The starting design is a 122-residue nanobody that lays its third binding loop, CDR3, across a largely hydrophobic face of its target, an SCP-2 sterol transfer family protein from a Gammaproteobacteria bacterium.

Target sequence: MGFKFLSDEWFAEVDKIREEAGDLEIPEQLADLKLNLVITEAPQGDAQMLMNGGNIEKGNDPDCATTLTVPYDLAKKLFIDGDNQAAMQGFMSGQIKVDGDMSKLMSMQTVQPSDKQQELQEKIRSMTEA

Starting nanobody: QVQLQESGGGLVQAGGSLRLSCAASGTLAKDNVMGWYRQAPGKERELVAGITSGGTTRYADSVKGRFTISRDNAKNTVYLQMNSLKPEDTAVYYCAVIDFPRLPGFRMLFYWGQGTQVTVSS

This is the structural model for those sequences.
Amino acid sequence: MGFKFLSDEWFAEVDKIREEAGDLEIPEQLADLKLNLVITEAPQGDAQMLMNGGNIEKGNDPDCATTLTVPYDLAKKLFIDGDNQAAMQGFMSGQIKVDGDMSKLMSMQTVQPSDKQQELQEKIRSMTEA
Amino acid sequence: QVQLQESGGGLVQAGGSLRLSCAASGTLAKDNVMGWYRQAPGKERELVAGITSGGTTRYADSVKGRFTISRDNAKNTVYLQMNSLKPEDTAVYYCAVIDFPRLPGFRMLFYWGQGTQVTVSS
């Protein structure tokens, strides 16, 4: 099984995996990009996260120009399951809300993560409860 | 990798019509959205209309009933028919493709055209 997405135990396991990974070789173009994430309707309440250089951290950065708001079930499909159909449907239905500077989101989305970042994402996916 | 070429912008009187088109070159993922965003001076870029490869559409509330989006999948070309134009529709219109590739993690890859000016005179 695994850890429930966004539970305290899940975040603790993410921290362990991130620490063990060491240098992620983050692409230069991605390293300075930040995106606030707000996940609504989570079982434990709304969650605030920061995508920083392509990595997910707990909490929002008040200086970040862009916030992406996504409901819990959709966020799990997007960030854990990699469900492209759900991403497109969520975008088309308005469930994925973008507030602030759209250009920051565009910049982040055009950069491919390193091989090490992809390995980290896979470890997180494999330990996350389906 | 994906290049976008818009056409059809220009100056038009209020109440008039314009038709924008945009051809995408390069390889698109199977699941994609083609659409149009617009940006007026001093405002953020906003979605006007989008259409999936399967034909599902979305419109901004401000253009519903006046604008119609369509696409030709064989040509990877998206069209925006703009009727009953208002001065408030004046903006640079950007063609967009949003690709949803089958890669680990969340990916929405945005490709943008250079933009075409639409000016609606009163």

Numbering runs sequentially along each chain, without an antibody scheme. In CDR3, Phe100, Phe106, Met108 and Phe110 rest on nonpolar target side chains, while CDR1 and CDR2 gather around the target helix carrying Met88, Phe91 and Met92. Every structure here is a prediction, and every outcome is computed from those models rather than measured. All substitutions are in the nanobody.

## Mutant 1: Arg58 and Phe110

The substitutions are arginine 58 to lysine and phenylalanine 110 to tyrosine. Arg58 hydrogen-bonds to the backbone of target Phe91 and leans on Met92, while Phe110 lies against target Met102 and Met106. The mutant ranks far worse than the start, with no reliable pose. Lysine may be too short for the bond, or the tyrosine hydroxyl may suit the methionines poorly.

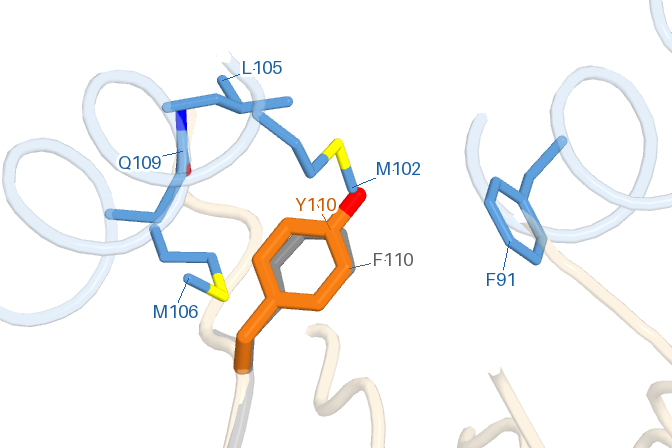
Phenylalanine 110 (gray) to tyrosine (orange), overlaid on the earlier pose, with target Met102, Leu105 and Met106 in blue. Dashes in these pictures mark polar contacts in a single prediction; some don't hold up in repeat predictions, and the text doesn't count them.

## Mutant 2: Gly105 and Leu109

Glycine 105 to lysine comes with leucine 109 to tyrosine. Gly105 grazes target Leu78, Gly82 and Gln121, and Leu109 rests on target Gln109. The pair is predicted to destabilize the complex severely. No dependable structure emerges, though both larger side chains could crowd the interface.

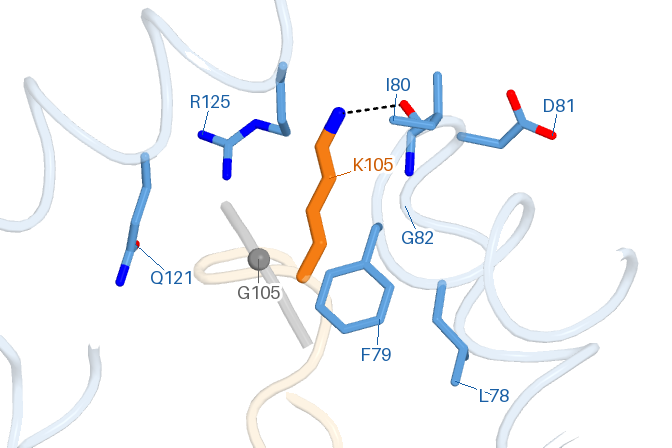
Glycine 105 to lysine, near target Leu78, Gly82 and Gln121.

## Mutant 3: Leu103 and Phe110

Leucine 103 to phenylalanine changes a residue that just reaches target Gln112, and phenylalanine 110 to tyrosine returns beside target Met102 and Met106. The result is inferior by the score, and its pose is uncertain. Tyr110, shared with mutant 1, is a plausible but unproven cause.

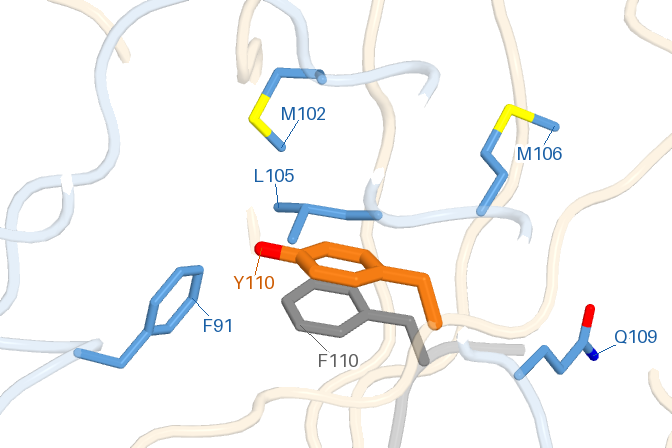
Phenylalanine 110 to tyrosine, beside target Met102 and Met106.

## Mutant 4: Thr56 and Met108

Next come threonine 56 to isoleucine and methionine 108 to arginine. Thr56 skims target Met92, while Met108 contacts target Phe91 and Ile96 and bonds through its backbone to Gln109. This mutant is predicted to bind far worse and cannot be placed reliably. Burying a charge among hydrophobic residues is a likely cost.

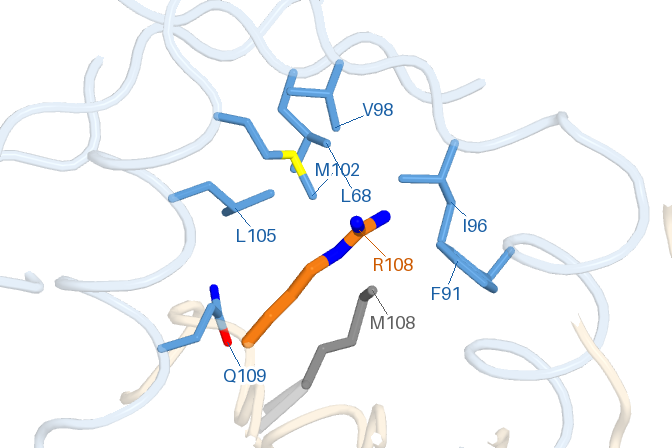
Methionine 108 to arginine, overlaid on the earlier pose near target Phe91, Ile96 and Val98.

## Mutant 5: Gly50 and Leu103

Glycine 50 to lysine and leucine 103 to isoleucine alter faint contacts with target Met92 and Gln112, respectively. The ranking hardly moves, and neither is kept.

Lys50 lies against target Phe91 and Met92 and takes over Arg58's hydrogen bond to the Phe91 backbone, while Ile103 finds no steady partner. Trading one donor for another may leave little net gain.

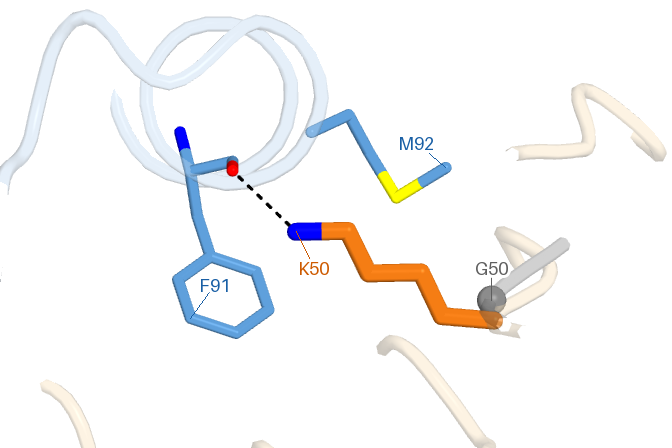
Glycine 50 to lysine, beside target Phe91 and Met92.

## Mutant 6: Thr57 and Phe100

Threonine 57 to asparagine, at the fringe of target Met92, accompanies phenylalanine 100 to leucine. Phe100 covers target Asn84, Ala87 and Met88, and its backbone hydrogen-bonds to Asn84. The modelled interface deteriorates sharply, leaving no trustworthy pose. Leucine may be unable to cover the helix as a flat ring does.

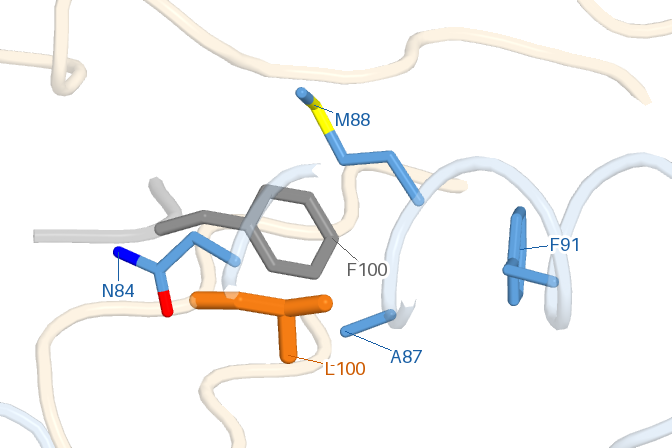
Phenylalanine 100 to leucine, with target Asn84, Ala87, Met88 and Phe91.

## Mutant 7: Pro101 and Arg107

This mutant combines proline 101 to aspartate with arginine 107 to glycine. The Pro101 backbone bonds to target Asn84, and Arg107 rests on target Pro113. Predicted binding is about the same, so the start remains the best design so far.

Both new residues make only glancing contact, and the pose shifts. Nanobody Phe106 trades target Leu78 for Gln121, nanobody Met108 picks up Leu78, and the Phe110 backbone bonds to target Gln109. These adjustments may offset the losses.

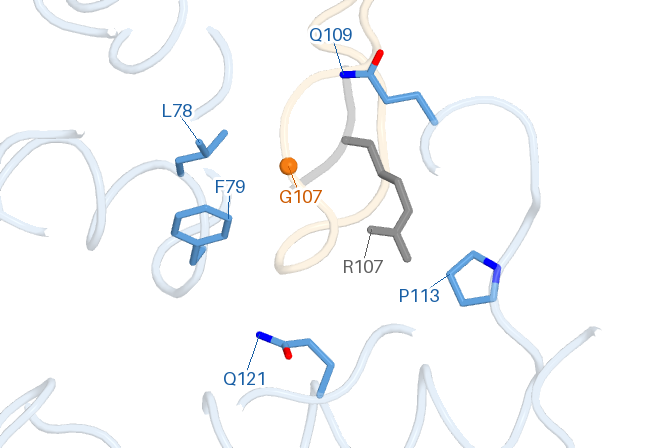
Arginine 107 to glycine, with target Leu78, Phe79 and Pro113.

## Mutant 8: Leu103 and Gly105

Leucine 103 to phenylalanine is now paired with glycine 105 to proline. Leu103 only brushes target Gln112, as Gly105 does Leu78, Gly82 and Gln121. The mutant ranks far better and becomes the best design so far, carrying both substitutions forward.

Phe103 settles against target Pro113, Gln117 and Gln121, and Pro105 against Phe79 and Gln121. Between them, Pro104 reaches target Gly54, although nanobody Arg107 leaves Pro113 and Met108 loses its backbone bond. The ring probably fills spare room while proline stiffens the loop, but neither can be credited alone.

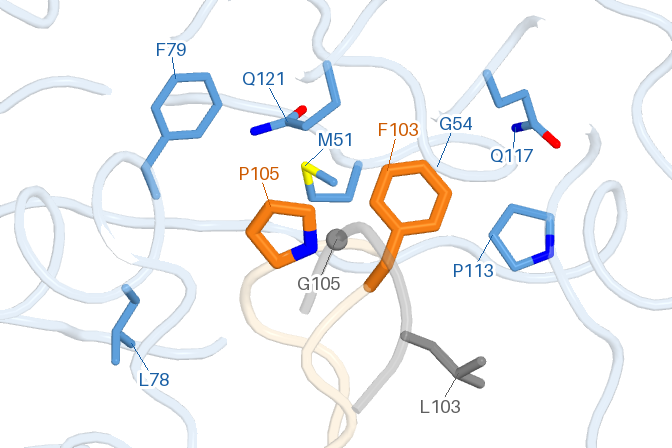
Glycine 105 to proline and leucine 103 to phenylalanine, with the old binder overlaid on the new pose near target Phe79, Pro113 and Gln121.

## Mutant 9: Phe100 and Pro104

Phenylalanine 100 to valine replaces the ring on target Ala87, Met88 and Phe91, and proline 104 to isoleucine changes the contact with target Gly54. Predicted binding is far worse than for mutant 8, with no convincing pose. Lost helix coverage and a looser loop could both contribute.

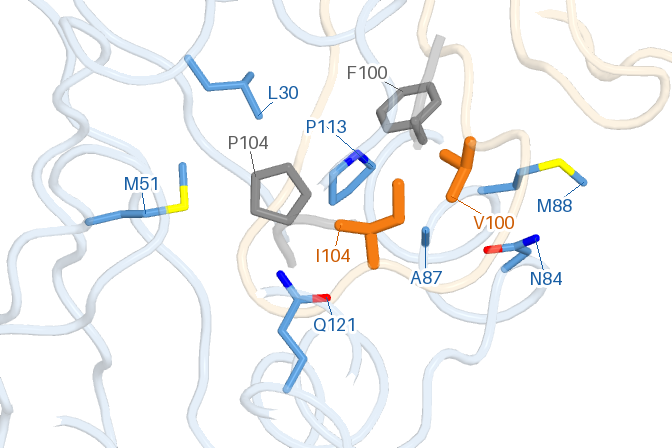
Phenylalanine 100 to valine and proline 104 to isoleucine, with target Leu30, Met51, Ala87 and Met88.

## Mutant 10: Phe103 and Phe106

Phenylalanine 103 to tyrosine and phenylalanine 106 to tyrosine each add a hydroxyl. Phe103 contacts target Pro113, Gln117 and Gln121, while Phe106 sits among target Leu37, Met49, Ala75, Leu78 and Phe79. By the score, the mutant is greatly inferior. Its placement is unresolved, but the greasy pocket around position 106 seems a poor home for a polar group.

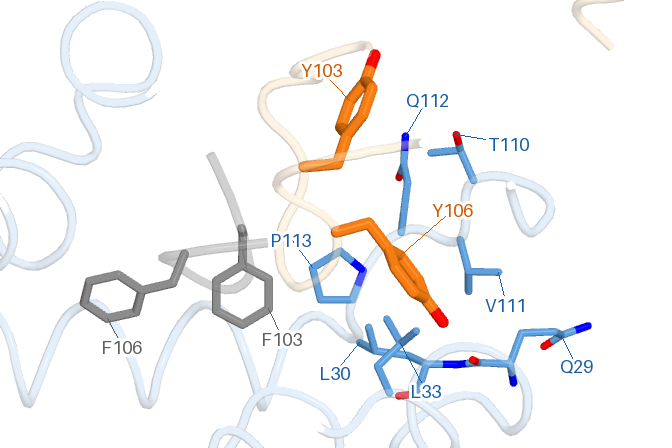
Phenylalanines 103 and 106 to tyrosine, overlaid on the earlier pose with target Leu30, Leu33 and Pro113.

## Mutant 11: Phe103 and Pro104

Phenylalanine 103 to methionine removes the ring beside target Pro113, Gln117 and Gln121, while proline 104 to alanine trims the residue on target Gly54. Together they are predicted to destabilize the complex greatly.

In a shifted pose, Met103 scarcely reaches target Gln121, Ala104 has no steady contact, and Phe106 gains target Ile56 but loses Ala75 and Leu78. The two original rings may therefore help seat Phe106.

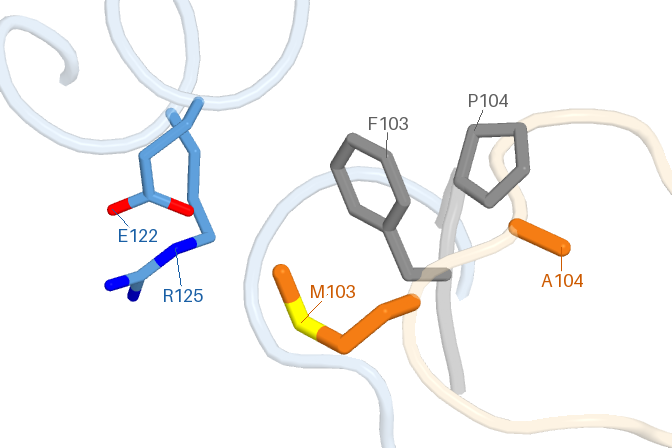
Phenylalanine 103 to methionine and proline 104 to alanine, with the old binder overlaid on the new pose near target Glu122 and Arg125.

## Mutant 12: Ile51 and Phe106

Isoleucine 51 to asparagine alters a marginal contact with target Met92, and phenylalanine 106 to isoleucine changes the occupant of the target pocket around Leu37 and Phe79. The mutant ranks far worse and has no clear pose. Isoleucine may underfill the pocket, and asparagine could disturb the nanobody's own packing.

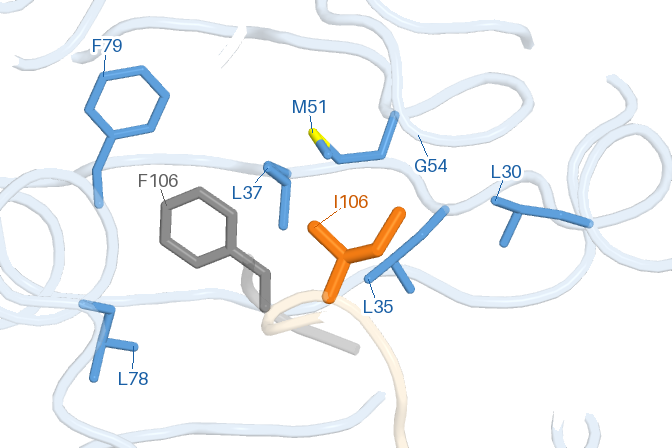
Phenylalanine 106 to isoleucine, overlaid on the earlier pose among target Leu37, Leu78 and Phe79.

## Mutant 13: Thr52 and Thr57

Threonine 52 to aspartate and threonine 57 to aspartate both fall in CDR2. Thr52 rests on target Met88 and Met92, and Thr57 grazes Met92. The modelled interface deteriorates badly, and no pose is credible. Carboxylates are costly to strip of water, and methionines probably offer little in return.

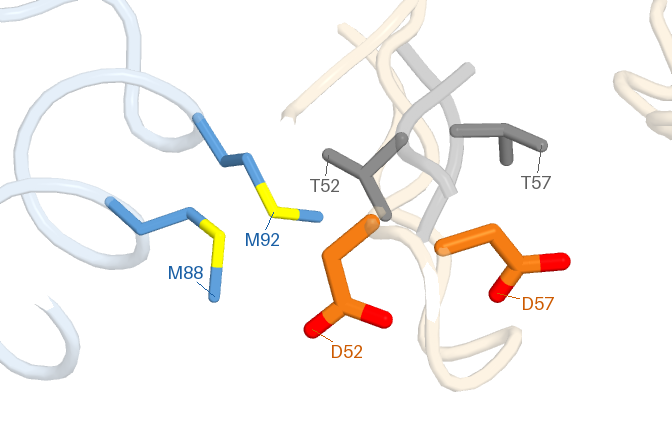
Threonines 52 and 57 to aspartate, beside target Met88 and Met92.

## Mutant 14: Arg102 and Arg107

The substitutions are arginine 102 to asparagine and arginine 107 to leucine. Arg102 lies against target Asn84, while Arg107 only skims target Leu30 and Val111. The pair is predicted to stabilize the complex, and both are kept in the new best design so far.

Asn102 adds a hydrogen bond to target Asn84, and Leu107 meets target Leu33. Nanobody Gln1 bonds to target Ser107 and Phe103 gains Leu30 and Gly54, though Pro105 loses target Gln121 and nanobody Met108 loses Val98. Each new side chain seems better matched to its neighbor, amide to amide and leucine to leucine, but their shares are unknown.

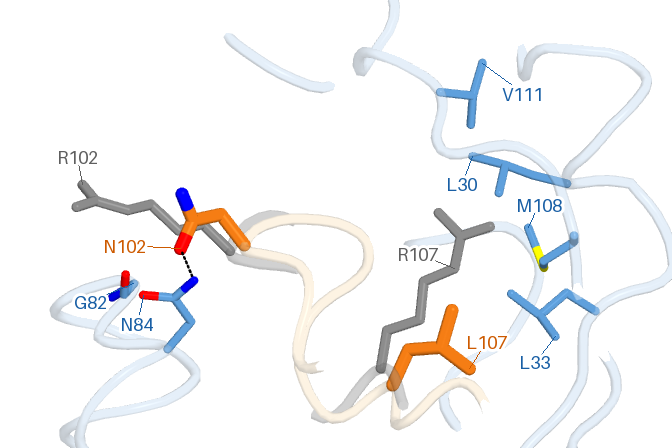
Arginine 102 to asparagine and arginine 107 to leucine, with target Leu30, Leu33 and Asn84.

## Mutant 15: Phe100 and Phe110

Phenylalanine 100 to isoleucine and phenylalanine 110 to valine replace two rings, the first on target Ala87, Met88 and Phe91, the second on target Met102 and Leu105. The result ranks far below mutant 14. No reliable pose is available, but smaller, branched side chains probably leave gaps.

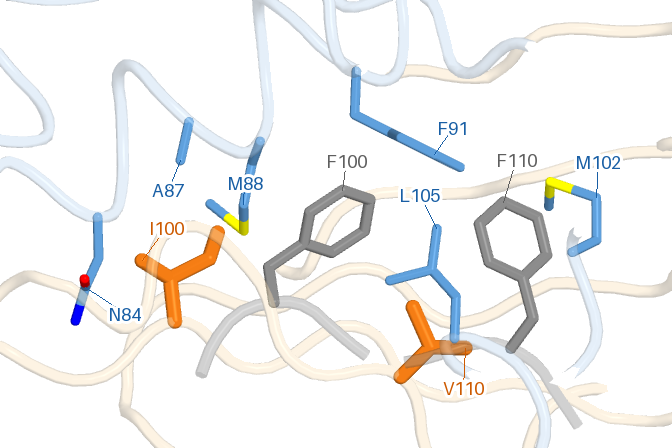
Phenylalanine 100 to isoleucine and phenylalanine 110 to valine, with target Met88, Phe91, Met102 and Leu105.

## Mutant 16: Phe100 and Pro105

Phenylalanine 100 to isoleucine recurs on the same target helix, alongside proline 105 to phenylalanine at the contact with target Phe79. This mutant is predicted to bind much worse, and its position is uncertain. The missing ring at 100 is again suspect, though a bulkier, less constrained residue at 105 could also hurt.

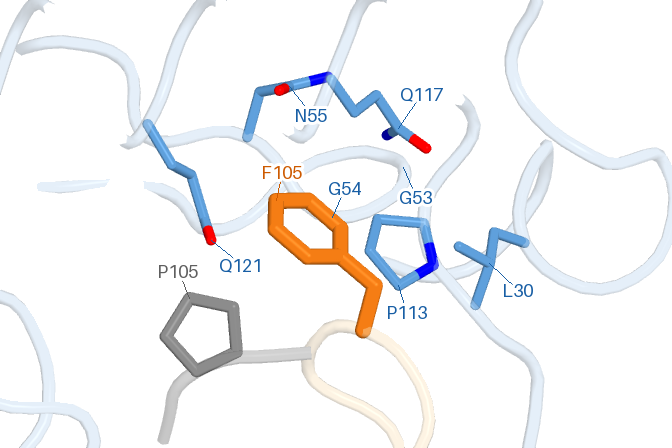
Proline 105 to phenylalanine, overlaid on the earlier pose near target Gly54, Pro113 and Gln121.

## Mutant 17: Thr57 and Arg58

Threonine 57 to phenylalanine joins arginine 58 to lysine. Thr57 brushes target Met92, while Arg58 leans on it and bonds to the target Phe91 backbone. The mutant is far inferior by the score.

Phe57 still only grazes Met92. Lys58 keeps that contact but lacks the hydrogen bond, and both bonds to target Ser107 also vanish. A donor to Phe91 may help hold the whole pose, which would fit mutants 1 and 5.

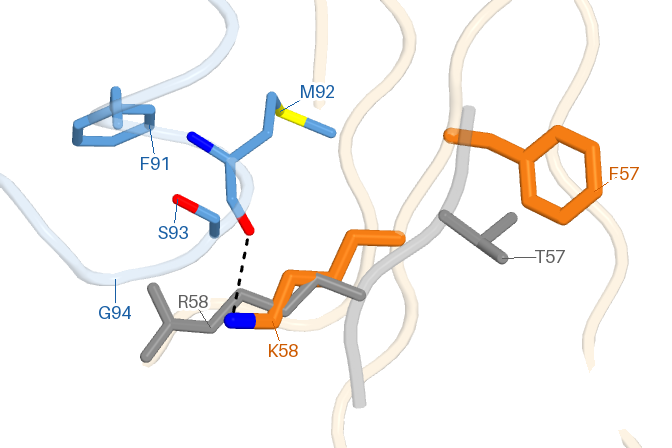
Arginine 58 to lysine and threonine 57 to phenylalanine, beside target Phe91 and Met92.

## Mutant 18: Phe100 and Leu107

Phenylalanine 100 to aspartate changes the residue on target Ala87, Met88 and Phe91, and leucine 107 to phenylalanine enlarges the one on target Leu33. The modelled interface deteriorates greatly, with no dependable pose. A charge on that nonpolar patch is the likelier cause, although Phe107 is not tested separately.

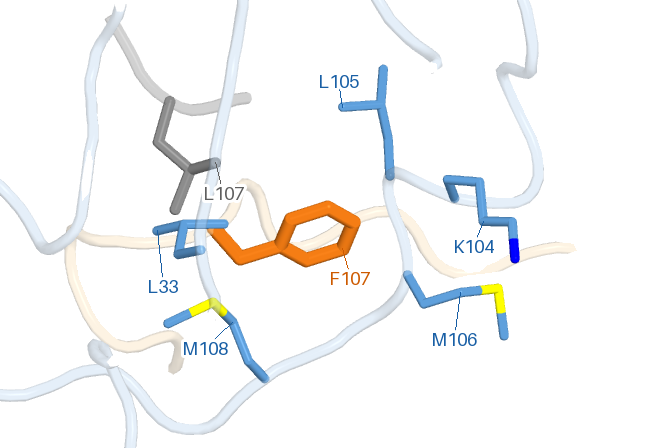
Leucine 107 to phenylalanine, overlaid on the earlier pose near target Leu33, Leu105 and Met108.

## What the target wants

The best design overall is mutant 14, which ranks far better than the start. It carries arginine 102 to asparagine, leucine 103 to phenylalanine, glycine 105 to proline and arginine 107 to leucine.

Final nanobody: QVQLQESGGGLVQAGGSLRLSCAASGTLAKDNVMGWYRQAPGKERELVAGITSGGTTRYADSVKGRFTISRDNAKNTVYLQMNSLKPEDTAVYYCAVIDFPNFPPFLMLFYWGQGTQVTVSS

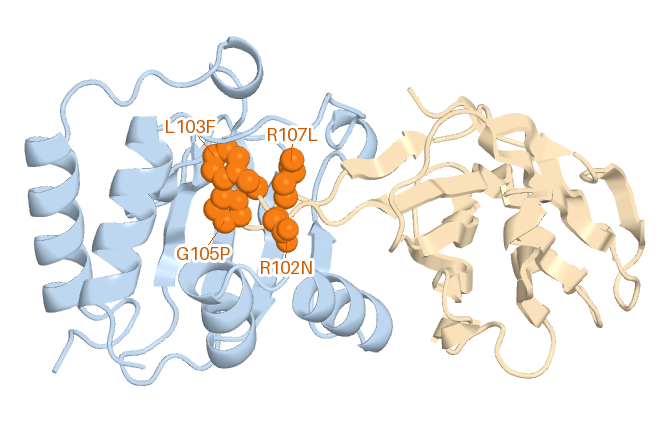
The final complex, with the target pale blue, the nanobody pale orange and the side chains that differ from the start as orange spheres.

Because substitutions come in pairs, preferences at single positions are inferences. The predictions favor a hydrophobic, probably stiff CDR3, with Phe100 on the target helix at Met88 and Phe91, Phe106 in the pocket lined by target Leu37, Leu78 and Phe79, and Phe110 against target Met102 and Leu105. They also favor phenylalanine at 103 followed by two prolines, and leucine at 107 facing target Leu33.

Polar side chains are favored where they have a partner, as Asn102 has in target Asn84 and Arg58 in the target Phe91 backbone. The models argue against shrinking the phenylalanines or adding hydroxyls to them, against losing the bond to Phe91 without a replacement, and against charges at nanobody positions 52, 100 and 108, where the target offers mostly nonpolar surface.